Shaping a minibinder against a Helicobacter dihydroneopterin aldolase/epimerase domain-containing protein

Target sequence: MQFTLIIQDLKLKIIIGILESERLIPQEILLEGKITYEYTHSNFVDYIKIKDCIKKLLENNQYQLLEEALLDIIEKLKDHFQSIQSIKLSLKKLKITPDCTVGVEINHSF

Starting binder sequence: GNLDLSNVKLEAVYLRKFDDGEYALAAKAENIVSSSIAEKDDGKVEFELFGKTITLTEEQIEELLDDDEARLKFVQEALNQ

Modelled complex:
Amino acid sequence: MQFTLIIQDLKLKIIIGILESERLIPQEILLEGKITYEYTHSNFVDYIKIKDCIKKLLENNQYQLLEEALLDIIEKLKDHFQSIQSIKLSLKKLKITPDCTVGVEINHSF
Amino acid sequence: GNLDLSNVKLEAVYLRKFDDGEYALAAKAENIVSSSIAEKDDGKVEFELFGKTITLTEEQIEELLDDDEARLKFVQEALNQ
Repeated sequence: MQFTLIIQDLKLKIIIGILESERLIPQEILLEGKITYEYTHSNFVDYIKIKDCIKKLLENNQYQLLEEALLDIIEKLKDHFQSIQSIKLSLKKLKITPDCTVGVEINHSF
Repeated sequence: GNLDLSNVKLEAVYLRKFDDGEYALAAKAENIVSSSIAEKDDGKVEFELFGKTITLTEEQIEELLDDDEARLKFVQEALNQ
């Protein structure tokens, strides 16, 4: 039976981006997503481990492009959580401009 | 390292205020970078850059957030002391 994990309002301060300021000083980002997975009594998904995996990847890898980050995250999530069937994930830079938020979204089925 | 950090000439200084009360300061000189994240304590924020403590009041931070030239000058002068 398929279920969807909802991740909302995951805010982090990380190094991400290609601008000189972005390489040197952390910025606030917002991660949100929906992850579909196969549920069985003997093989369920640990939601806290998924969130922590995403957090550690973003905090530790100092990605350059938002697309690079999202691609690595979906690969690593699938590798660690084989029951994942699809991932919809967005990553937004909250303070990159004074007038708007800019972000990228991926929707991938395995 | 053999770097003499006491004579660093800065090329750029970046300052950021976060919504949760943290601040970040980063400085670049040629091919070396130093950065620090700190919280306000008693109306002041203490950063560590290039082995030196740089202290800013909350009022100084507000003046320097949007003024790149003043920020560079302030931090450069602090490092020279």

The target, possibly one domain of a larger protein, came from an unclassified Helicobacter. Its site centred on a nonpolar stretch, Leu24 in a helix followed by Ile25 and Pro26 in a loop, with charged residues nearby. The 81-residue binder met it with three strands, using Tyr14, Arg16 and Phe18 on the first, Ala24, Ala26 and Lys28 on the second, and Val33 on the third. Salt bridges joined binder Asp20 and Glu22 to target Lys13, binder Asp19 to target Lys95, and binder Lys28 to target Glu20.

All structures and binding effects were predicted from computer models of the interface, not measured.

1. Modeling suggested that, upon Tyr14→Leu, the binder gained considerable affinity. On the first strand, tyrosine had hydrogen-bonded to target Glu20 and rested against Ser21, Leu24 and Ile25. Leucine gave up Glu20 but kept the other three, while binder Ile37 reached target Lys13 and binder Asp19 escaped the like charge of target Glu28. A compact nonpolar side chain may have let the sheet settle better. The substitution was carried forward.

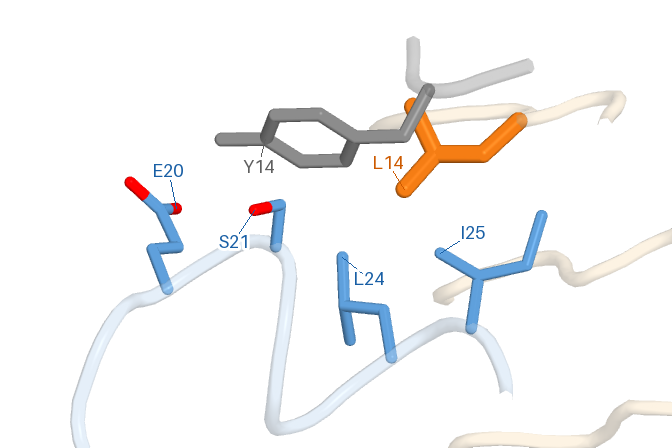
Tyr14→Leu, with the old side chain gray, the new one orange, and target Glu20, Ser21, Leu24 and Ile25 blue. Only one of the repeated predictions is pictured each time, with dashes for its possible hydrogen bonds; the text goes by what most predictions agree on, which may be fewer bonds.

2. Our model suggested that Arg16→Glu with Phe18→Met severely hindered recognition relative to the best design so far. Binder Arg16 had lain against target Ile25 and hydrogen-bonded to the Pro26 backbone, while binder Phe18 met target Lys13 and Gln27. The variant could not be placed reliably, and either the charge reversal or the lost ring might have been responsible.

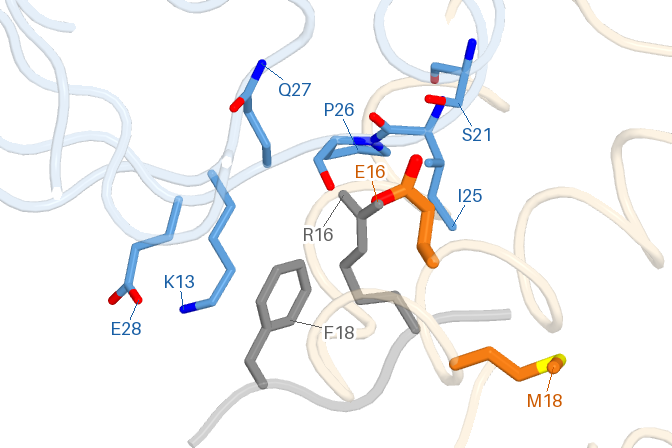
Arg16→Glu and Phe18→Met, overlaid on the earlier pose near target Lys13, Ile25, Pro26 and Gln27.

3. Introducing Ala24→Tyr was predicted to lower binding sharply. This second-strand alanine had sat directly against target Ile25, and with tyrosine no convincing complex emerged. A space suited to a methyl group probably could not hold an aromatic ring.

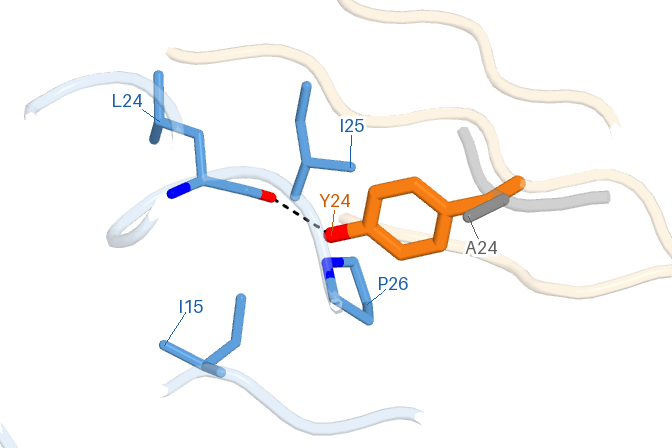
Ala24→Tyr beside target Ile15, Leu24, Ile25 and Pro26.

4. Upon Arg16→Leu, the modeled binder lost much of its affinity. Leucine could in principle have covered target Ile25 as arginine had, yet no dependable arrangement was found. Nonpolar bulk was apparently insufficient here, which suggested a role for the positive charge or for a long side chain with a polar tip.

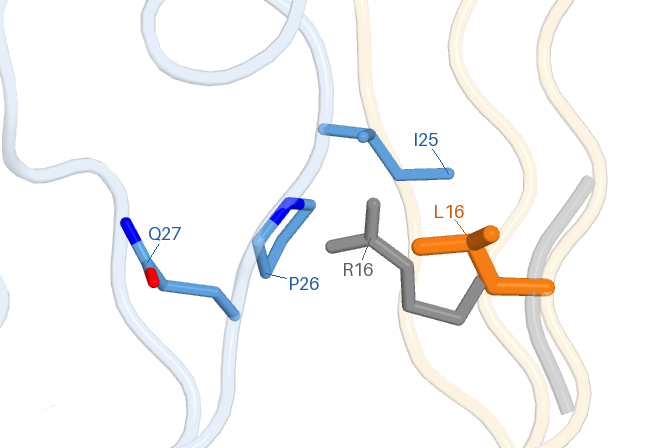
Arg16→Leu, overlaid on the earlier pose near target Ile25, Pro26 and Gln27.

5. The model indicated that Ile37→Asp greatly hindered recognition. From the third strand, isoleucine had leaned on target Lys13 and Pro26. Although aspartate might have paired with the lysine, the binder's placement became uncertain. The position seemed to need nonpolar contact with the proline ring and the lysine's hydrocarbon stem more than another charge.

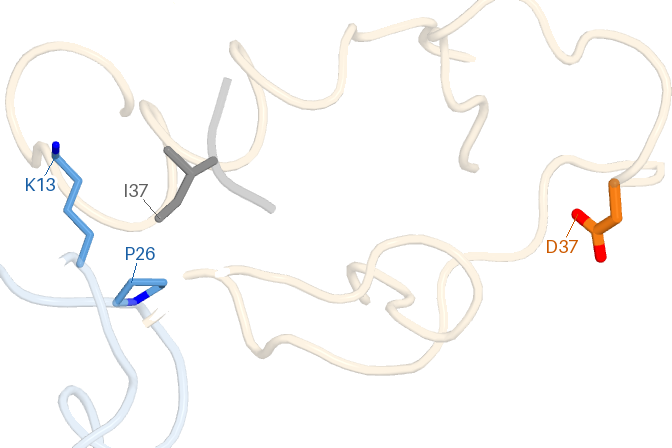
Ile37→Asp, overlaid on the earlier pose near target Lys13 and Pro26.

6. Introducing Leu14→Ile with Ala24→Gly was expected to weaken binding substantially. Both original residues had touched target Ile25, and binder Leu14 also met target Ser21 and Leu24. Isoleucine branches closer to the backbone, while glycine removes a methyl group and tends to loosen strands. Without a trustworthy complex, these effects could not be separated.

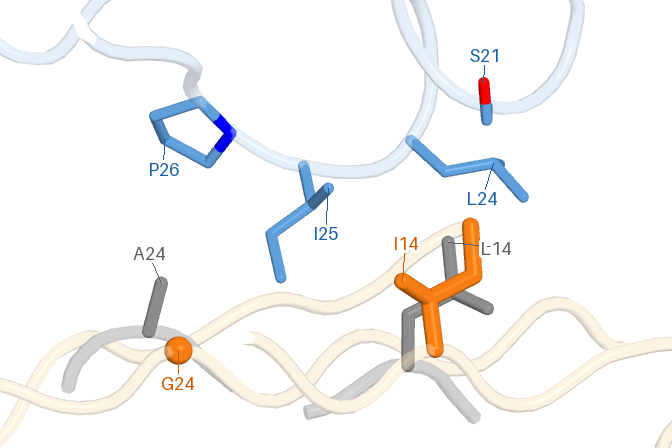
Leu14→Ile and Ala24→Gly beside target Ser21, Leu24, Ile25 and Pro26.

7. Modeling suggested that Val33→Gln cost the binder much of its affinity. Valine on the third strand had nestled against target Leu24, whereas the variant found no well-defined position. A flexible amide was probably a poor replacement for a side chain that both favors strands and complements leucine.

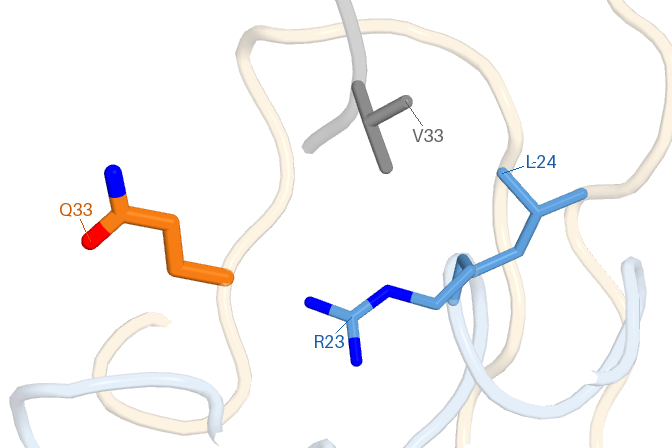
Val33→Gln, overlaid on the earlier pose near target Arg23 and Leu24.

8. In the model, Leu14→Glu, Phe18→Val and Val33→Ala together strongly impaired recognition. Binder Leu14 and Val33 had shared target Leu24, and binder Phe18 had covered target Lys13 and Gln27. No reliable interface remained. Putting a charge beside nonpolar surface and shrinking two hydrophobic side chains were all plausible causes.

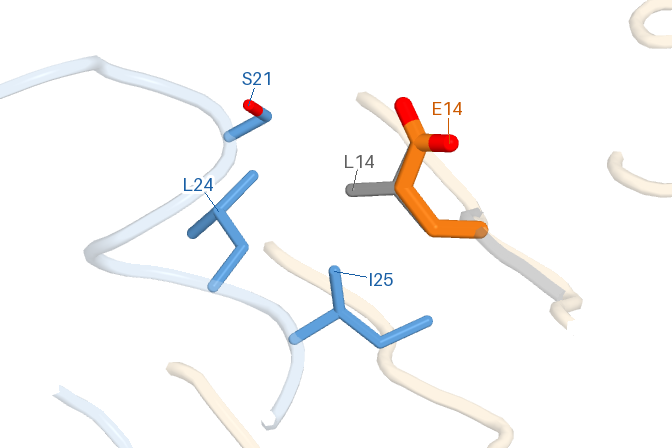
Leu14→Glu, overlaid on the earlier pose near target Ser21, Leu24 and Ile25.

9. Introducing Arg16→Leu, Lys28→Trp and Ile37→Asn was predicted to reduce binding greatly. The original side chains had together engaged target Lys13, Leu24, Ile25 and Pro26, and the variant's contacts could not be established. Because Arg16→Leu had been damaging alone, this step revealed little about the other two substitutions.

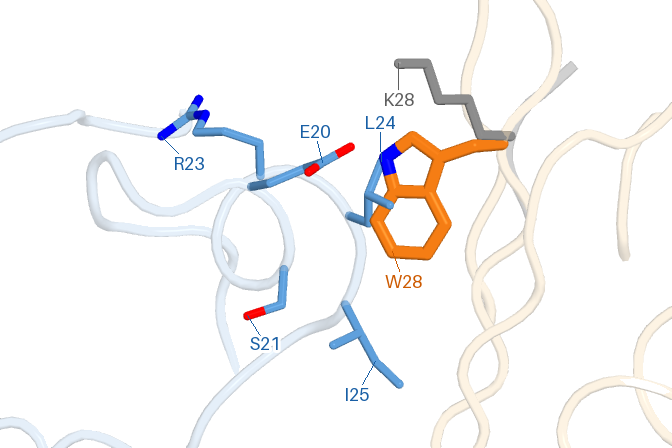
Lys28→Trp, overlaid on the earlier pose near target Glu20, Arg23 and Leu24.

10. Upon Ser35→Ile, the binder lost predicted affinity. The third-strand serine had only grazed target Leu24 and Pro26, while isoleucine pressed against Ile15 and Pro26. Binder Phe18 and Asp19 also gained contacts, but binder Ile37 lost its hold on target Lys13 and Pro26. The branched newcomer may have displaced a more useful neighbor.

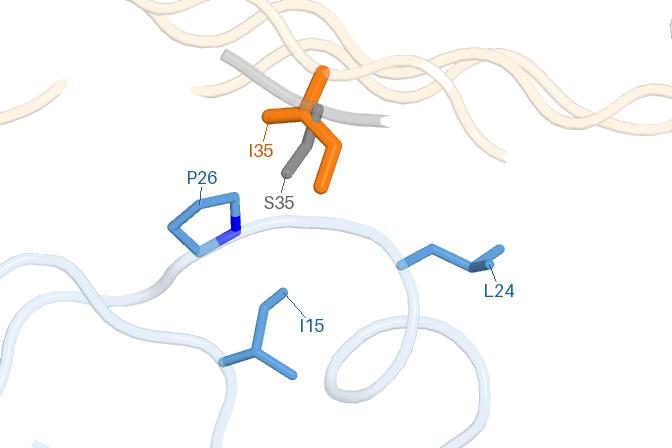
Ser35→Ile beside target Ile15, Leu24 and Pro26.

11. Our model suggested that Ala26→Asn severely hindered recognition. This second-strand alanine had faced target Ile25, and asparagine left the complex poorly defined. Burying an amide against nonpolar surface probably cost hydrogen bonds to water that the target could not replace.

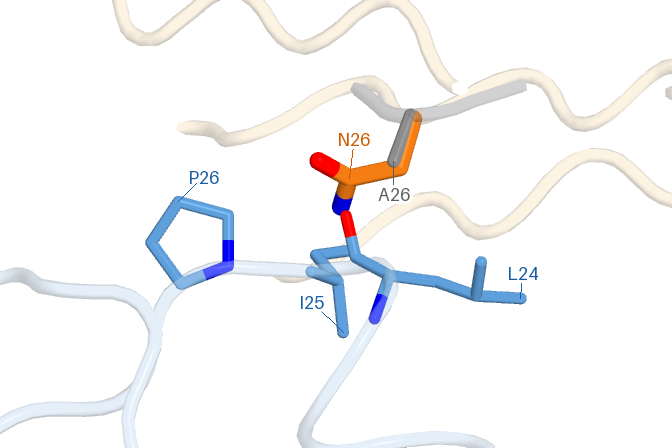
Ala26→Asn, overlaid on the earlier pose near target Leu24, Ile25 and Pro26.

12. Introducing Phe18→Tyr was predicted to leave binding essentially intact. The ring stayed on target Lys13, exchanged Gln27 for Pro26 and Glu28, and added a hydrogen bond to the Pro26 backbone. Binder Asp19 gained a backbone hydrogen bond with target Glu28 but also approached its negative charge. Gains and costs seemed to cancel, and Phe18 was retained.

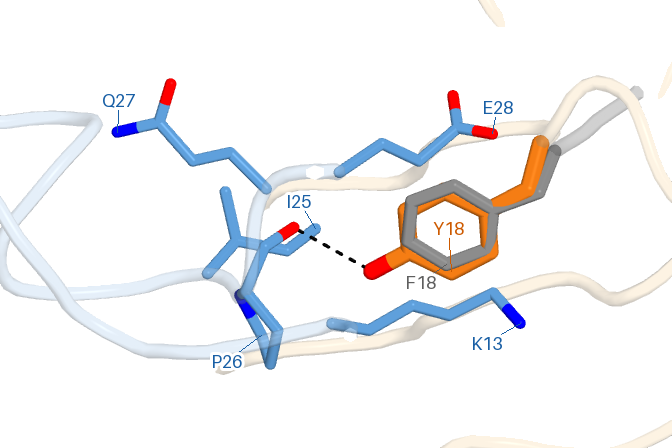
Phe18→Tyr beside target Lys13, Pro26, Gln27 and Glu28.

13. Modeling suggested that, upon Arg16→Met with Ala26→Phe, affinity fell steeply. Both original residues had contacted target Ile25, and the variant had no credible placement. Methionine, like leucine before it, lacked arginine's charged tip, and phenylalanine may have overfilled the alanine's space. Either could have sufficed.

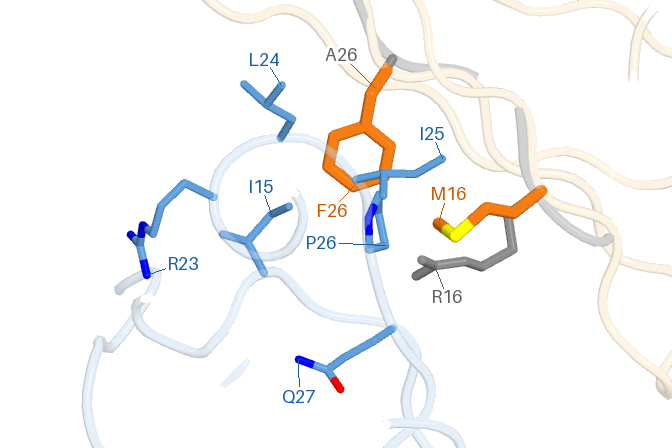
Arg16→Met and Ala26→Phe, overlaid on the earlier pose near target Ile15, Leu24, Ile25 and Pro26.

14. The model indicated that Ser35→Tyr with Asp68→Pro enhanced recognition. Where serine had made only glancing contact, tyrosine lay against target Ile15 and Pro26, and unlike isoleucine it preserved the contacts of binder Ile37. Position 68, in the binder's second helix, had no consistent contact with the target before or after. Tyrosine was therefore the likelier contributor, although an indirect effect of proline could not be excluded. Both substitutions were carried forward.

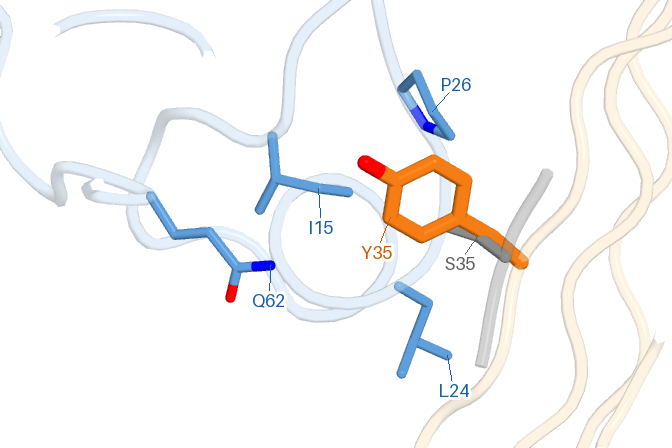
Ser35→Tyr beside target Ile15, Leu24, Pro26 and Gln62.

15. Introducing Ala12→Lys, Arg16→Lys and Ala26→Val was predicted to raise binding above that of the best design so far. Binder Val26 met target Pro26 where alanine had met Ile25. Binder Ala24 and Phe18 joined it on the proline, with Phe18 also reaching target Glu28. Binder Lys16 kept the positive charge but lost the hydrogen bond and only brushed the target, as position 12 did before and after. Binder Leu14 released target Ser21 and Ile25, and binder Asp19 lost its salt bridge to target Lys95. Closer packing around the proline may have outweighed these losses, though no single substitution could be credited. All three were kept.

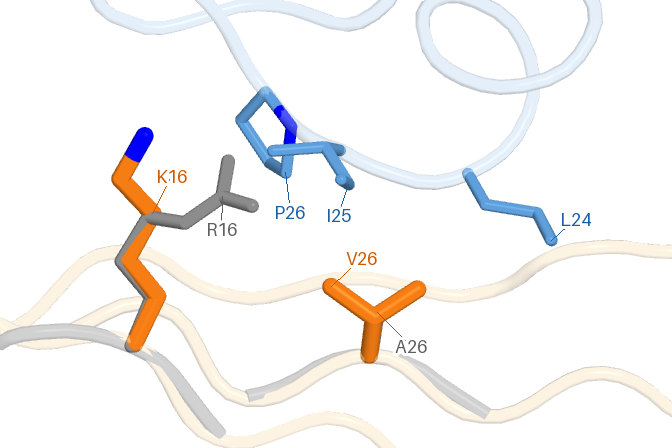
Arg16→Lys and Ala26→Val near target Leu24, Ile25 and Pro26, with the old binder overlaid on the new pose.

16. Upon Leu14→Tyr with Asp20→Asn, the modeled binder lost much of its affinity. Binder Leu14 had rested on target Leu24, and Asp20, in a binder loop, had paired with target Lys13. No secure arrangement survived. Restoring tyrosine reversed the first step and asparagine removed a complementary charge, so both may have contributed.

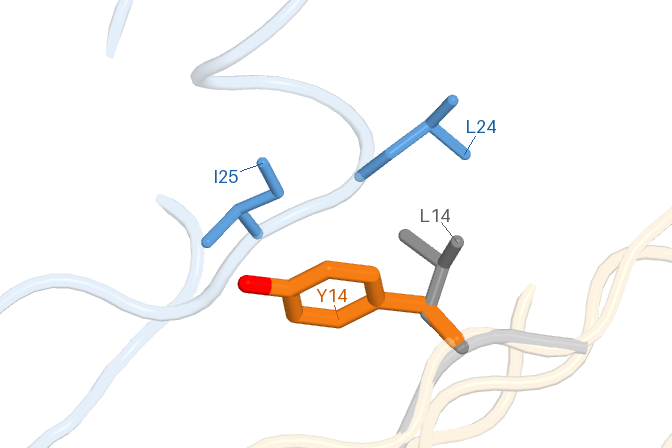
Leu14→Tyr, overlaid on the earlier pose near target Leu24 and Ile25.

The best design overall came from step 15 and was predicted to bind far better than the starting one, with a confidently modeled interface. It carried Ala12→Lys, Tyr14→Leu, Arg16→Lys, Ala26→Val, Ser35→Tyr and Asp68→Pro.

Final binder sequence: GNLDLSNVKLEKVLLKKFDDGEYALVAKAENIVSYSIAEKDDGKVEFELFGKTITLTEEQIEELLDDPEARLKFVQEALNQ

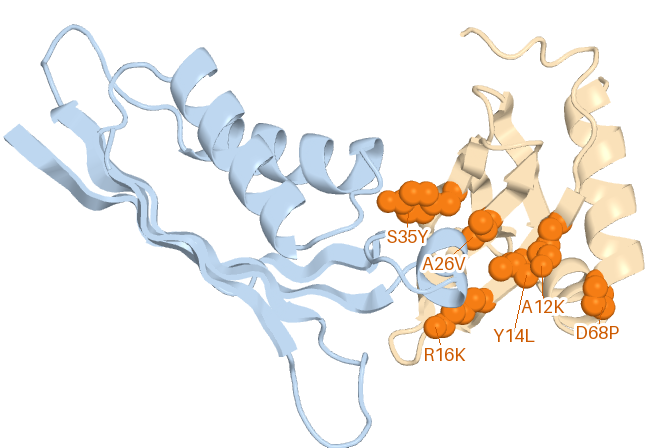
The final complex, with the target pale blue, the binder pale orange, and side chains that differ from the start as orange spheres.

The predictions favored a closely fitted nonpolar sheet around target Pro26: small side chains at binder positions 24 and 26 (alanine and valine), phenylalanine or tyrosine at 18, isoleucine at 37 and tyrosine at 35. In the final model, that tyrosine also reached target Ile14, Ile15 and Gln62 and hydrogen-bonded to the Glu59 backbone. Binder Leu14 and Lys28 covered target Leu24, and binder Val33 made a backbone hydrogen bond with target Gln62. The favored designs also kept acidic residues at 20 and 22 opposite target Lys13, and a positive residue at 16, whose value the final contacts did not explain.

The predictions argued against tyrosine at binder position 14 or 24, leucine at 16, isoleucine at 35, and polar or charged replacements at 26, 33 and 37. Added bulk appeared useful only where it reached nonpolar target surface without crowding the sheet.